# Designing a minibinder against a minor capsid protein

A tyrosine sits on a loop of the target, a minor capsid protein, offering both an aromatic ring to pack against and a hydroxyl group for hydrogen bonding. The surrounding site takes in neighbouring strands, a helix and the target's N-terminus. The binder is a helical minibinder of 92 residues.

Target sequence: MRYNKRVSFSKETKGSYNPKTSKYDVKEQVYNEVPCNISPLSPQRTNLEYGDVTKDINVIRLNGYFEPQVTHAYIKGVKHIITKRIDYEHDTVFYAEEVK

Starting binder sequence: GRREFRRLFRRQRREFRRRERRARRRYEPLLSEDQLREYLDVEEYIRKDFRVLGERLGGSNLSLAEKEEHFDDFLDLMEFKLEDFVEEAQEQ

Here is the predicted structure of the unmutated complex.
């Protein structure tokens, strides 16, 4: 019931340099439709941890350990950067900030 | 240091127990005898994970504030897990 939301993850890594764009290309691995619970981080904790109560941080709780290493999360198609990962004995929790 | 962490851990353990008691009072009337046994098993697993968290944080280089953050998130996770058990049980 409480794991009734879905999150997709990606791992973005720096690829080869592209002289046409003067930028590095991005390689991406994707993990789709992972069951989760999502709630906003409280303003009190957001201020304590980030020094800015206006940051929109989502806490993404998975039912079990999530082995893959990932860098981004997509919630309802909205891209988030993962700012912190905590692995408990039987659970993984991600903190993610919306990319604006 | 170690003294400051021990004080933090004792405070968090008291808060853990307080939330555990509150949740049990709220949910016990909603559960059958068999469901209550399962609920108490879930509590015991969460309690073991809390002890493991304490050991891990005690041995870590994290700041006291970061350690408190991990405890606060764990307490929220505990409440979520107990509520999820009860909601699933009531749907049956």
């Amino acid at each position: 019931m409480r794991y009734n939301k879905r999150v997709s993850f990606s791992k973005e890594t720096k690829g080869s340099y592209n002289p046409k764009t003067s930028k590095y290309d991005v390689k991406e691995q994707v993990y789709n439709e992972v069951p989760c619970n999502i709630s906003p981080l409280s303003p009190q904790r957001t201020n304590l941890e980030y020094g800015d109560v206006t940051k929109d941080i989502n806490v993404i709780r998975l039912n079990g350990y999530f082995e893959p290493q990932v860098t981004h999360a997509y919630i309802k198609g909205v891209k988030h950067i993962i700012t912190k990962r905590i692995d408990y004995e039987h659970d993984t929790v991600f903190y993610a900030e919306e990319v604006k | 240091g170690r003294r400051e962490f021990r004080r933090l851990f004792r405070r968090q353990r008291r808060e853990f127990r307080r939330r555990e008691r509150r949740a049990r009072r709220r949910y016990e009337p909603l559960l059958s005898e068999d469901q209550l046994r399962e609920y108490l098993d879930v509590e015991e697993y969460i309690r073991k994970d809390f002890r493991v968290l304490g050991e891990r944080l005690g041995g870590s280089n994290l700041s006291l504030a970061e350690k408190e953050e991990h405890f606060d998130d764990f307490l929220d996770l505990m409440e979520f897990k107990l509520e999820d058990f009860v909601e699933e049980a009531q749907e049956q």

Each step makes one or more substitutions in the working design, meaning the best binder so far, and is compared with it. All structures and binding effects here are model predictions, and experiments might show something different.

## Helix 3 and its aromatic side chains

Step 1 makes the substitution Phe74Tyr in binder helix 3, and the variant is about level with the starting design in silico. Tyrosine keeps the ring and adds a hydroxyl at its tip. Neither version has a reliably predicted position on the target, so there are no contacts to compare. The starting sequence remains the working design.

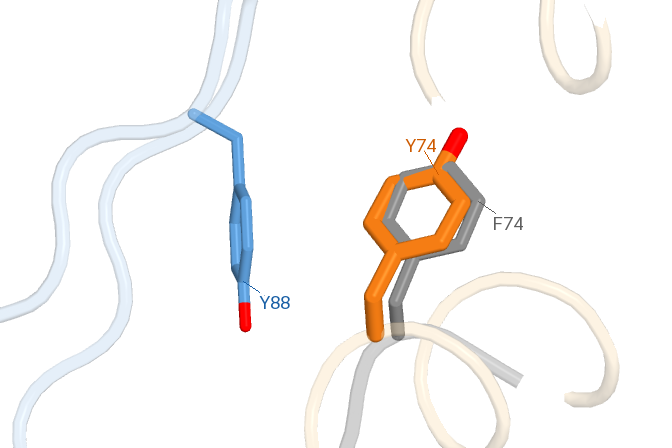
Phe74Tyr beside target Tyr88, with the old side chain in gray, the new one in orange and the target in blue. Each close-up shows one of several predicted models, with close polar atoms joined by dashes; a bond that most other predictions lack is treated as absent in the text.

Step 2 introduces Phe80Trp, further along helix 3, which outperforms the working design by a wide margin in silico. The binder now settles into a defined position. Trp80 lies against target Met1, Tyr3, Asn37 and Arg61, where the N-terminus meets the strands, and forms a hydrogen bond with Asn37. Tryptophan has a broader ring system than phenylalanine and an NH donor, which probably suit this partly polar surface and help anchor the helix. Trp80 is carried forward.

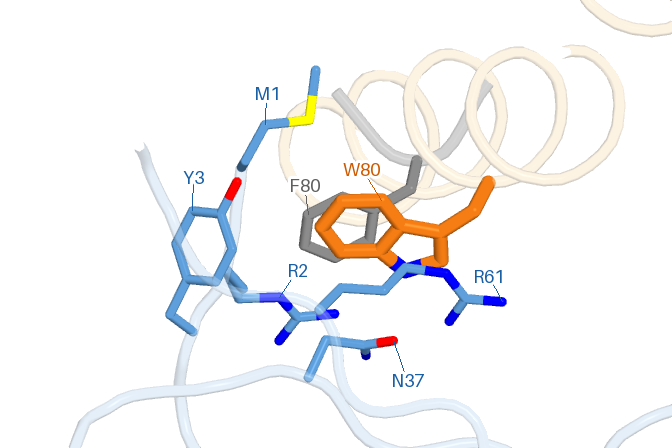
Phe80Trp among target Met1, Arg2, Tyr3, Asn37 and Arg61.

## Polar contacts around target His90 and Asp91

With Asp49Tyr in helix 2, step 3 greatly underperforms the working design in silico. Binder Asp49 rests against target Glu89 and hydrogen bonds to target His90, although it also lies near the like charge of target Asp91. Tyrosine would remove that repulsion, yet the variant cannot be placed with confidence. A short polar side chain may fit this loop well enough to outweigh the electrostatic cost.

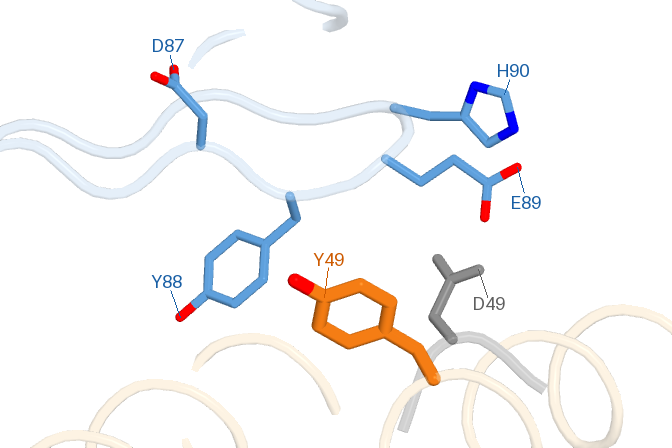
Asp49Tyr next to target Asp87, Tyr88, Glu89 and His90.

Step 4, Lys81Ser in helix 3, underperforms heavily in silico. The binder's lysine packs against target Met1 and forms a salt bridge with target Asp91, linking the N-terminus to the strand that follows the loop. Serine has neither the reach nor the charge for this, a likely reason that the complex loses its defined arrangement. Lys81 stays.

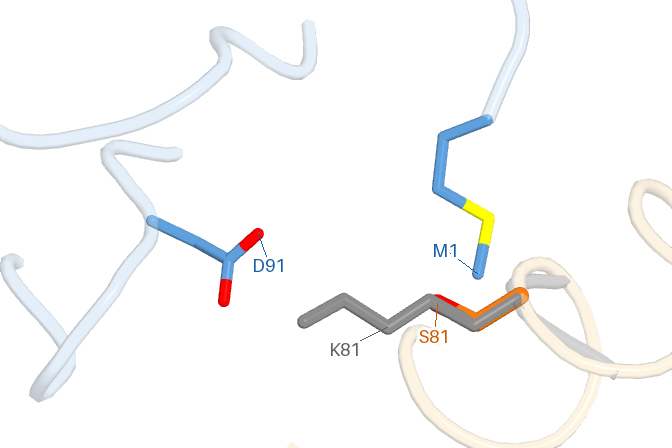
Lys81Ser, superimposed on the earlier design's pose, with target Met1 and Asp91.

Step 5 pairs Asp49Asn in helix 2 with Asp76Glu in helix 3, and in silico the pair underperforms by a large margin. In the working design, Asp49 hydrogen bonds to target His90 and Asp76 makes a salt bridge with Arg45 on the target's helix. Both substitutions look mild, one removing a charge and the other adding a methylene group, but no dependable binding mode is predicted. Either or both could be responsible, and neither is kept.

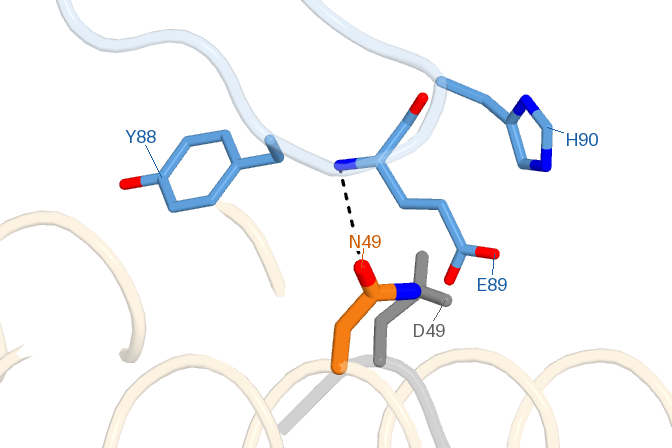
Asp49Asn alongside target Tyr88, Glu89 and His90.

## Packing against target Tyr88

Phe74Ile, the substitution in step 6, strongly underperforms the working design in silico. With Trp80 in place, binder Phe74 packs against target Tyr88 and also makes a backbone hydrogen bond to it. The isoleucine variant has no well-defined placement. Isoleucine is still hydrophobic, but it lacks a flat ring and branches close to the backbone, so it may cover the tyrosine poorly.

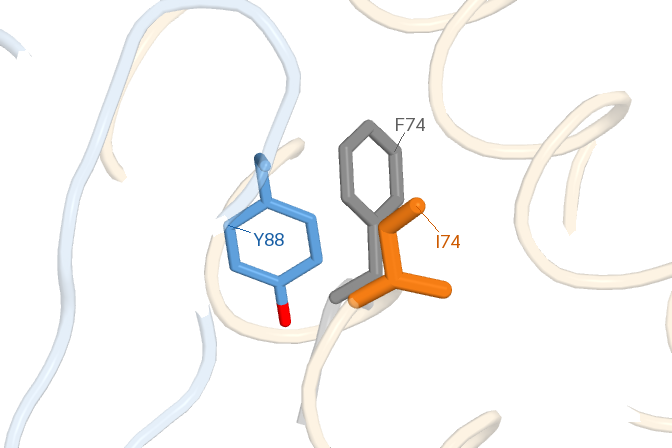
Phe74Ile and target Tyr88.

Step 7 tries Phe74Leu, and this variant too falls far short, underperforming the working design in silico. Its position on the target is again uncertain. Leucine is well suited to helices and branches further out, so isoleucine's branching is unlikely to be the whole explanation. Together the two results suggest that packing on target Tyr88 depends on the size and shape of an aromatic ring. Phe74 is retained.

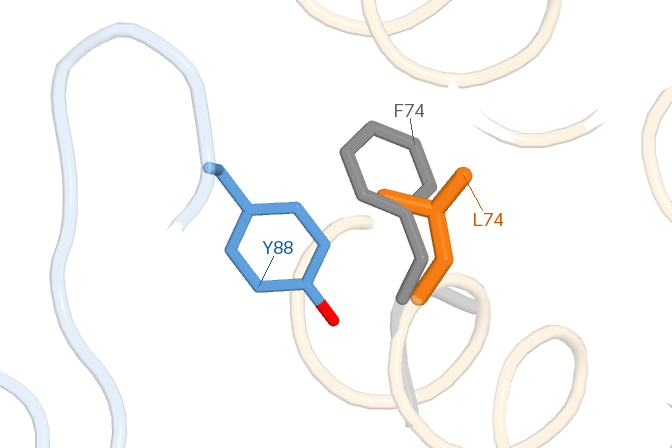
Phe74Leu shown with target Tyr88.

## Across the site, from the target's N-terminus to its tyrosine loop

In step 8, Asp84Glu in helix 3 underperforms in silico. Binder Asp84 lies against target Arg2, pairs with its charge and hydrogen bonds to its backbone. Glutamate keeps only the packing, which suggests that its extra length puts the carboxylate out of position. Elsewhere, binder Trp80 gains contact with target Arg2, but it and binder Lys81 leave target Met1, and binder Val52 leaves target Glu89. Asp84 stays.

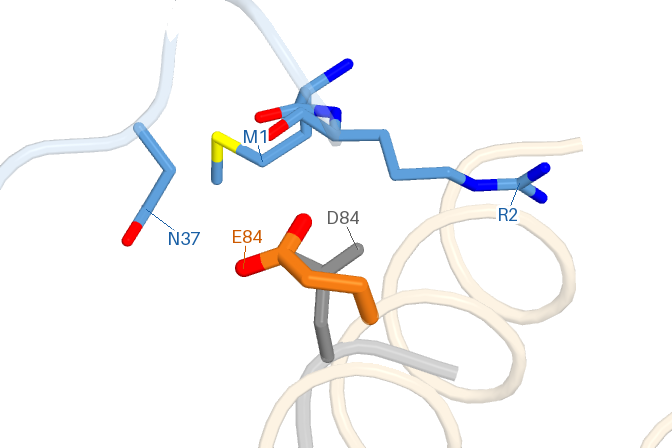
Asp84Glu near target Met1, Arg2 and Asn37.

Step 9 combines Leu53Met in helix 2 and His70Leu in helix 3, giving a variant that underperforms the working design in silico. Methionine rests on target Tyr88 as Leu53 does. Binder Leu70 preserves the histidine's packing against target Ile86 and its backbone hydrogen bond to target Tyr88. The only contact lost is between binder Val52 and target Glu89, so the contacts explain little, and the effect cannot be assigned to either substitution. Both are dropped.

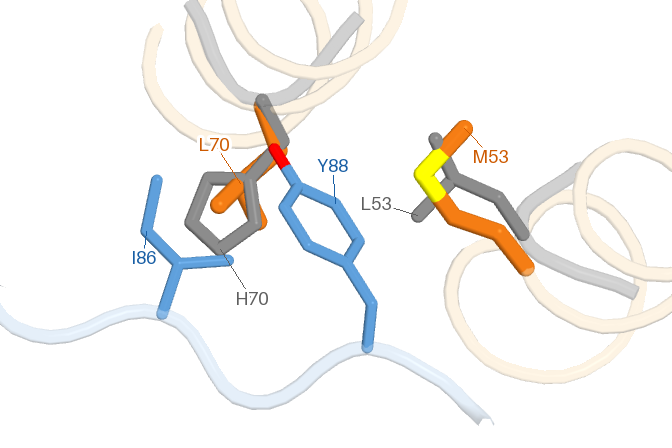
His70Leu and Leu53Met with target Ile86 and Tyr88.

Asp49Tyr and Leu53Val, both in helix 2, make up step 10, which underperforms severely in silico. The original residues hold the target loop, Asp49 at Glu89 and His90, and Leu53 at Tyr88. The variant has no trustworthy docked structure. Since Asp49Tyr alone does the same in step 3, this says little about the shorter valine.

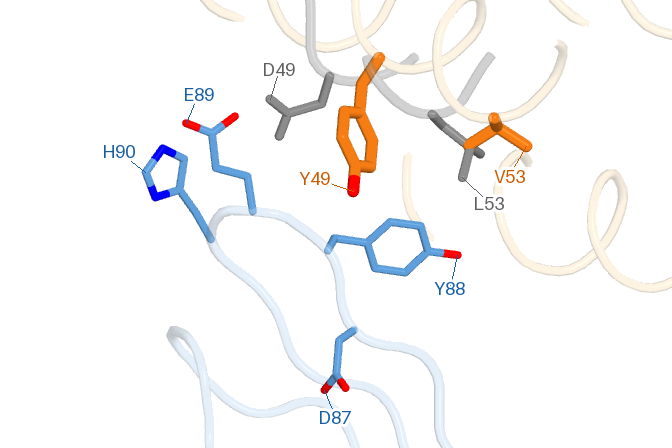
Asp49Tyr and Leu53Val beside target Asp87, Tyr88, Glu89 and His90.

Step 11 tests Trp80Gln, which underperforms by a long way in silico. Glutamine could in principle hydrogen bond to target Asn37, but it has no ring to spread across target Met1, Tyr3 and Arg61, and the binder's placement becomes uncertain. Neither this polar side chain nor the original, smaller phenylalanine gives a defined complex, so the breadth of tryptophan's ring system seems to matter.

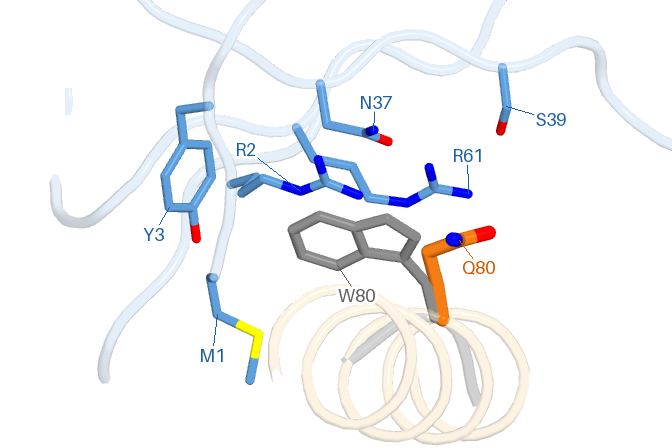
Trp80Gln, overlaid on the earlier design's pose, with target Met1, Arg2, Tyr3, Asn37, Ser39 and Arg61.

Asp84Tyr follows in step 12 and greatly underperforms in silico. The new ring packs against target Tyr3, giving up the aspartate's salt bridge, hydrogen bond and packing with target Arg2. The rest of the interface shifts as well. Binder Glu69 moves from target Lys84 to target Arg45 and Glu49, binder Asp73 loses a salt bridge with that lysine, binder Val52 leaves target Glu89, and binder Trp80 reaches target Leu62. The new packing apparently cannot make up for the lost polar contacts.

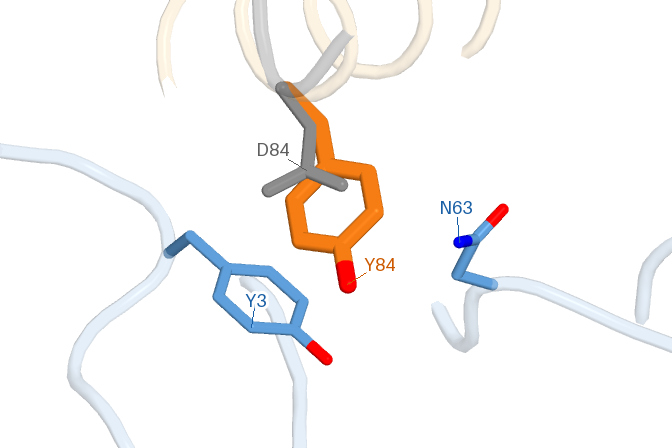
Asp84Tyr with target Tyr3 and Asn63, the earlier binder superimposed on the new pose.

Step 13 brings Asp76Leu and Asp84Lys into helix 3, and the result underperforms sharply in silico. The aspartates form salt bridges with target Arg45 and Arg2, respectively. Leucine offers the first arginine no charge, while lysine would face the second with a like charge. That may be why no reliable complex emerges, though the two effects cannot be separated. The working design still carries only Phe80Trp.

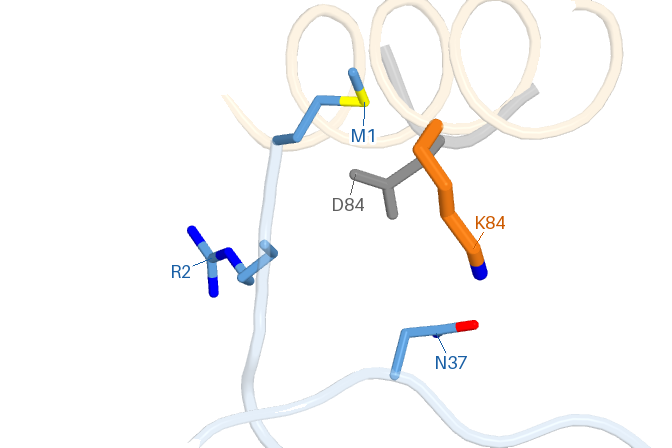
Asp84Lys next to target Met1, Arg2 and Asn37.

## The flanks of the loop, at target His90 and Ile86

Step 14 makes Arg37Glu and Tyr45Phe in helix 2, and together they far outperform the working design in silico. Binder position 37 has no lasting contact with the target before or after its charge is reversed. Binder Tyr45 packs against target His90 and hydrogen bonds to it, whereas Phe45, lacking the hydroxyl, makes no consistent contact in this model. The contacts therefore do not explain the gain, and neither substitution can be credited alone. Both are carried forward.

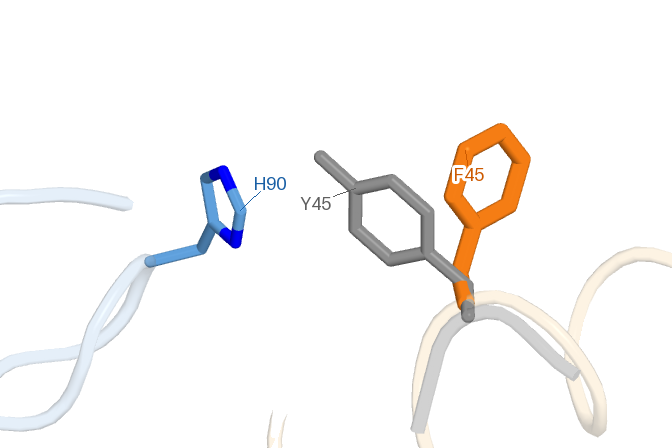
Tyr45Phe beside target His90.

With His70Gln in helix 3, step 15 strongly outperforms the working design in silico. Glutamine keeps the packing against target Ile86 and the backbone hydrogen bond to target Tyr88. Nearby, binder Glu69 trades packing on target Lys84 for target Glu49, and binder Asp72 approaches that same acidic residue. Binder Asp49 stops packing against target Glu89. None of this clearly accounts for the improvement, especially as histidine, leucine and glutamine all make the same contacts here. A flexible polar side chain may simply be easier to accommodate. Gln70 joins the working design.

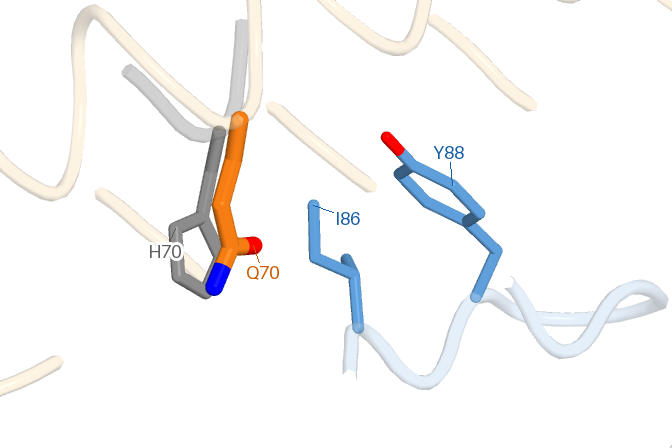
His70Gln with target Ile86 and Tyr88.

## The target's strands and their borders

Step 16 joins Asp73Leu with Leu77Val in the middle of helix 3, and the variant underperforms heavily in silico. Binder Asp73 packs against target Ile86, Tyr88 and Tyr95 and hydrogen bonds to the tyrosines. Leucine still touches the tyrosines, but loses the hydrogen bonds and the contact with Ile86. At binder position 77, the shorter valine keeps target Tyr88 and Asp91 but no longer reaches target Arg61.

Several contacts form elsewhere, including a hydrogen bond from binder Glu69 to target Tyr95 and a salt bridge from binder Asp76 to target Arg61, while binder Trp80 and Lys81 come away from target Met1. Lost hydrogen bonds and thinner packing are both plausible causes, and neither substitution is kept.

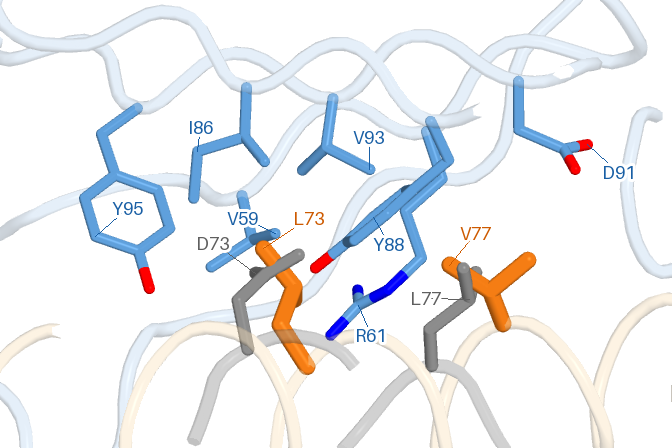
Asp73Leu and Leu77Val among target Val59, Arg61, Ile86, Tyr88, Asp91, Val93 and Tyr95.

In step 17, Phe45Val in helix 2 and Trp80Thr in helix 3 underperform by a wide margin in silico. In the current working design Phe45 does rest against target His90, which valine only grazes. Binder Thr80 keeps target Tyr3 and Asn37 and picks up Arg2, but loses Met1 and Arg61. Among other shifts, binder Asp84 gains target Tyr3, while binder Asp73 leaves target Ile86 and binder Val52 leaves target Glu89. The result fits a need for a large ring at position 80, although the valine may also contribute. Both substitutions are discarded.

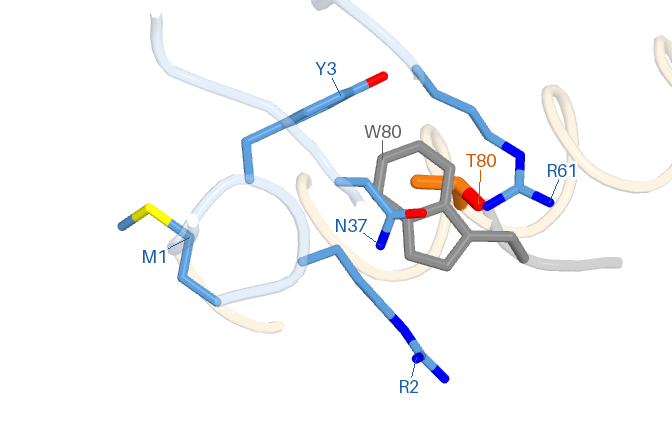
Trp80Thr near target Met1, Arg2, Tyr3, Asn37 and Arg61.

## The whole interface

The best design is the one from step 15, carrying Arg37Glu, Tyr45Phe, His70Gln and Phe80Trp. It far outperforms the starting design in silico and has a confidently predicted interface, built from helices 2 and 3.

Final binder sequence: GRREFRRLFRRQRREFRRRERRARRRYEPLLSEDQLEEYLDVEEFIRKDFRVLGERLGGSNLSLAEKEEQFDDFLDLMEWKLEDFVEEAQEQ

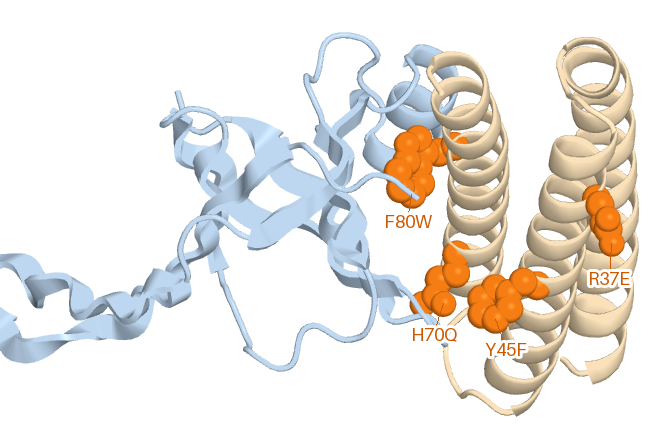
The final complex, with the target in pale blue, the binder in pale orange and the side chains that differ from the start as orange spheres.

The predictions favor aromatic anchors on helix 3. Tryptophan at binder position 80 covers target Met1, Tyr3, Asn37 and Arg61. Its hydrogen bond to Asn37 is absent from the final model, suggesting that packing is its main contribution. Phenylalanine at position 74 meets target Tyr88, which binder Leu53, Asp73 and Leu77 also surround. Glutamine is favored over histidine at position 70, and Glu37 with Phe45 is favored as a pair, for reasons the contacts leave open.

Around these anchors, the models favor polar side chains of matching charge and length: binder Asp49 for target His90, Lys81 for target Asp91, and Asp84 for target Arg2. Binder Asp73 at the target's tyrosines and Asp76 at target Arg45 also look worth keeping, though they are changed only in combination. Further salt bridges, from binder Arg56 to target Glu89 and from binder Glu87 and Glu91 to target Arg2, remain untested.

For predicted binding, the changes to avoid are a smaller side chain at binder position 80, an aliphatic one at 74, a short neutral one at 81, and a bulky ring at 49 or 84. At position 84, the predictions favor aspartate even over glutamate, which has the same charge and is only one methylene group longer.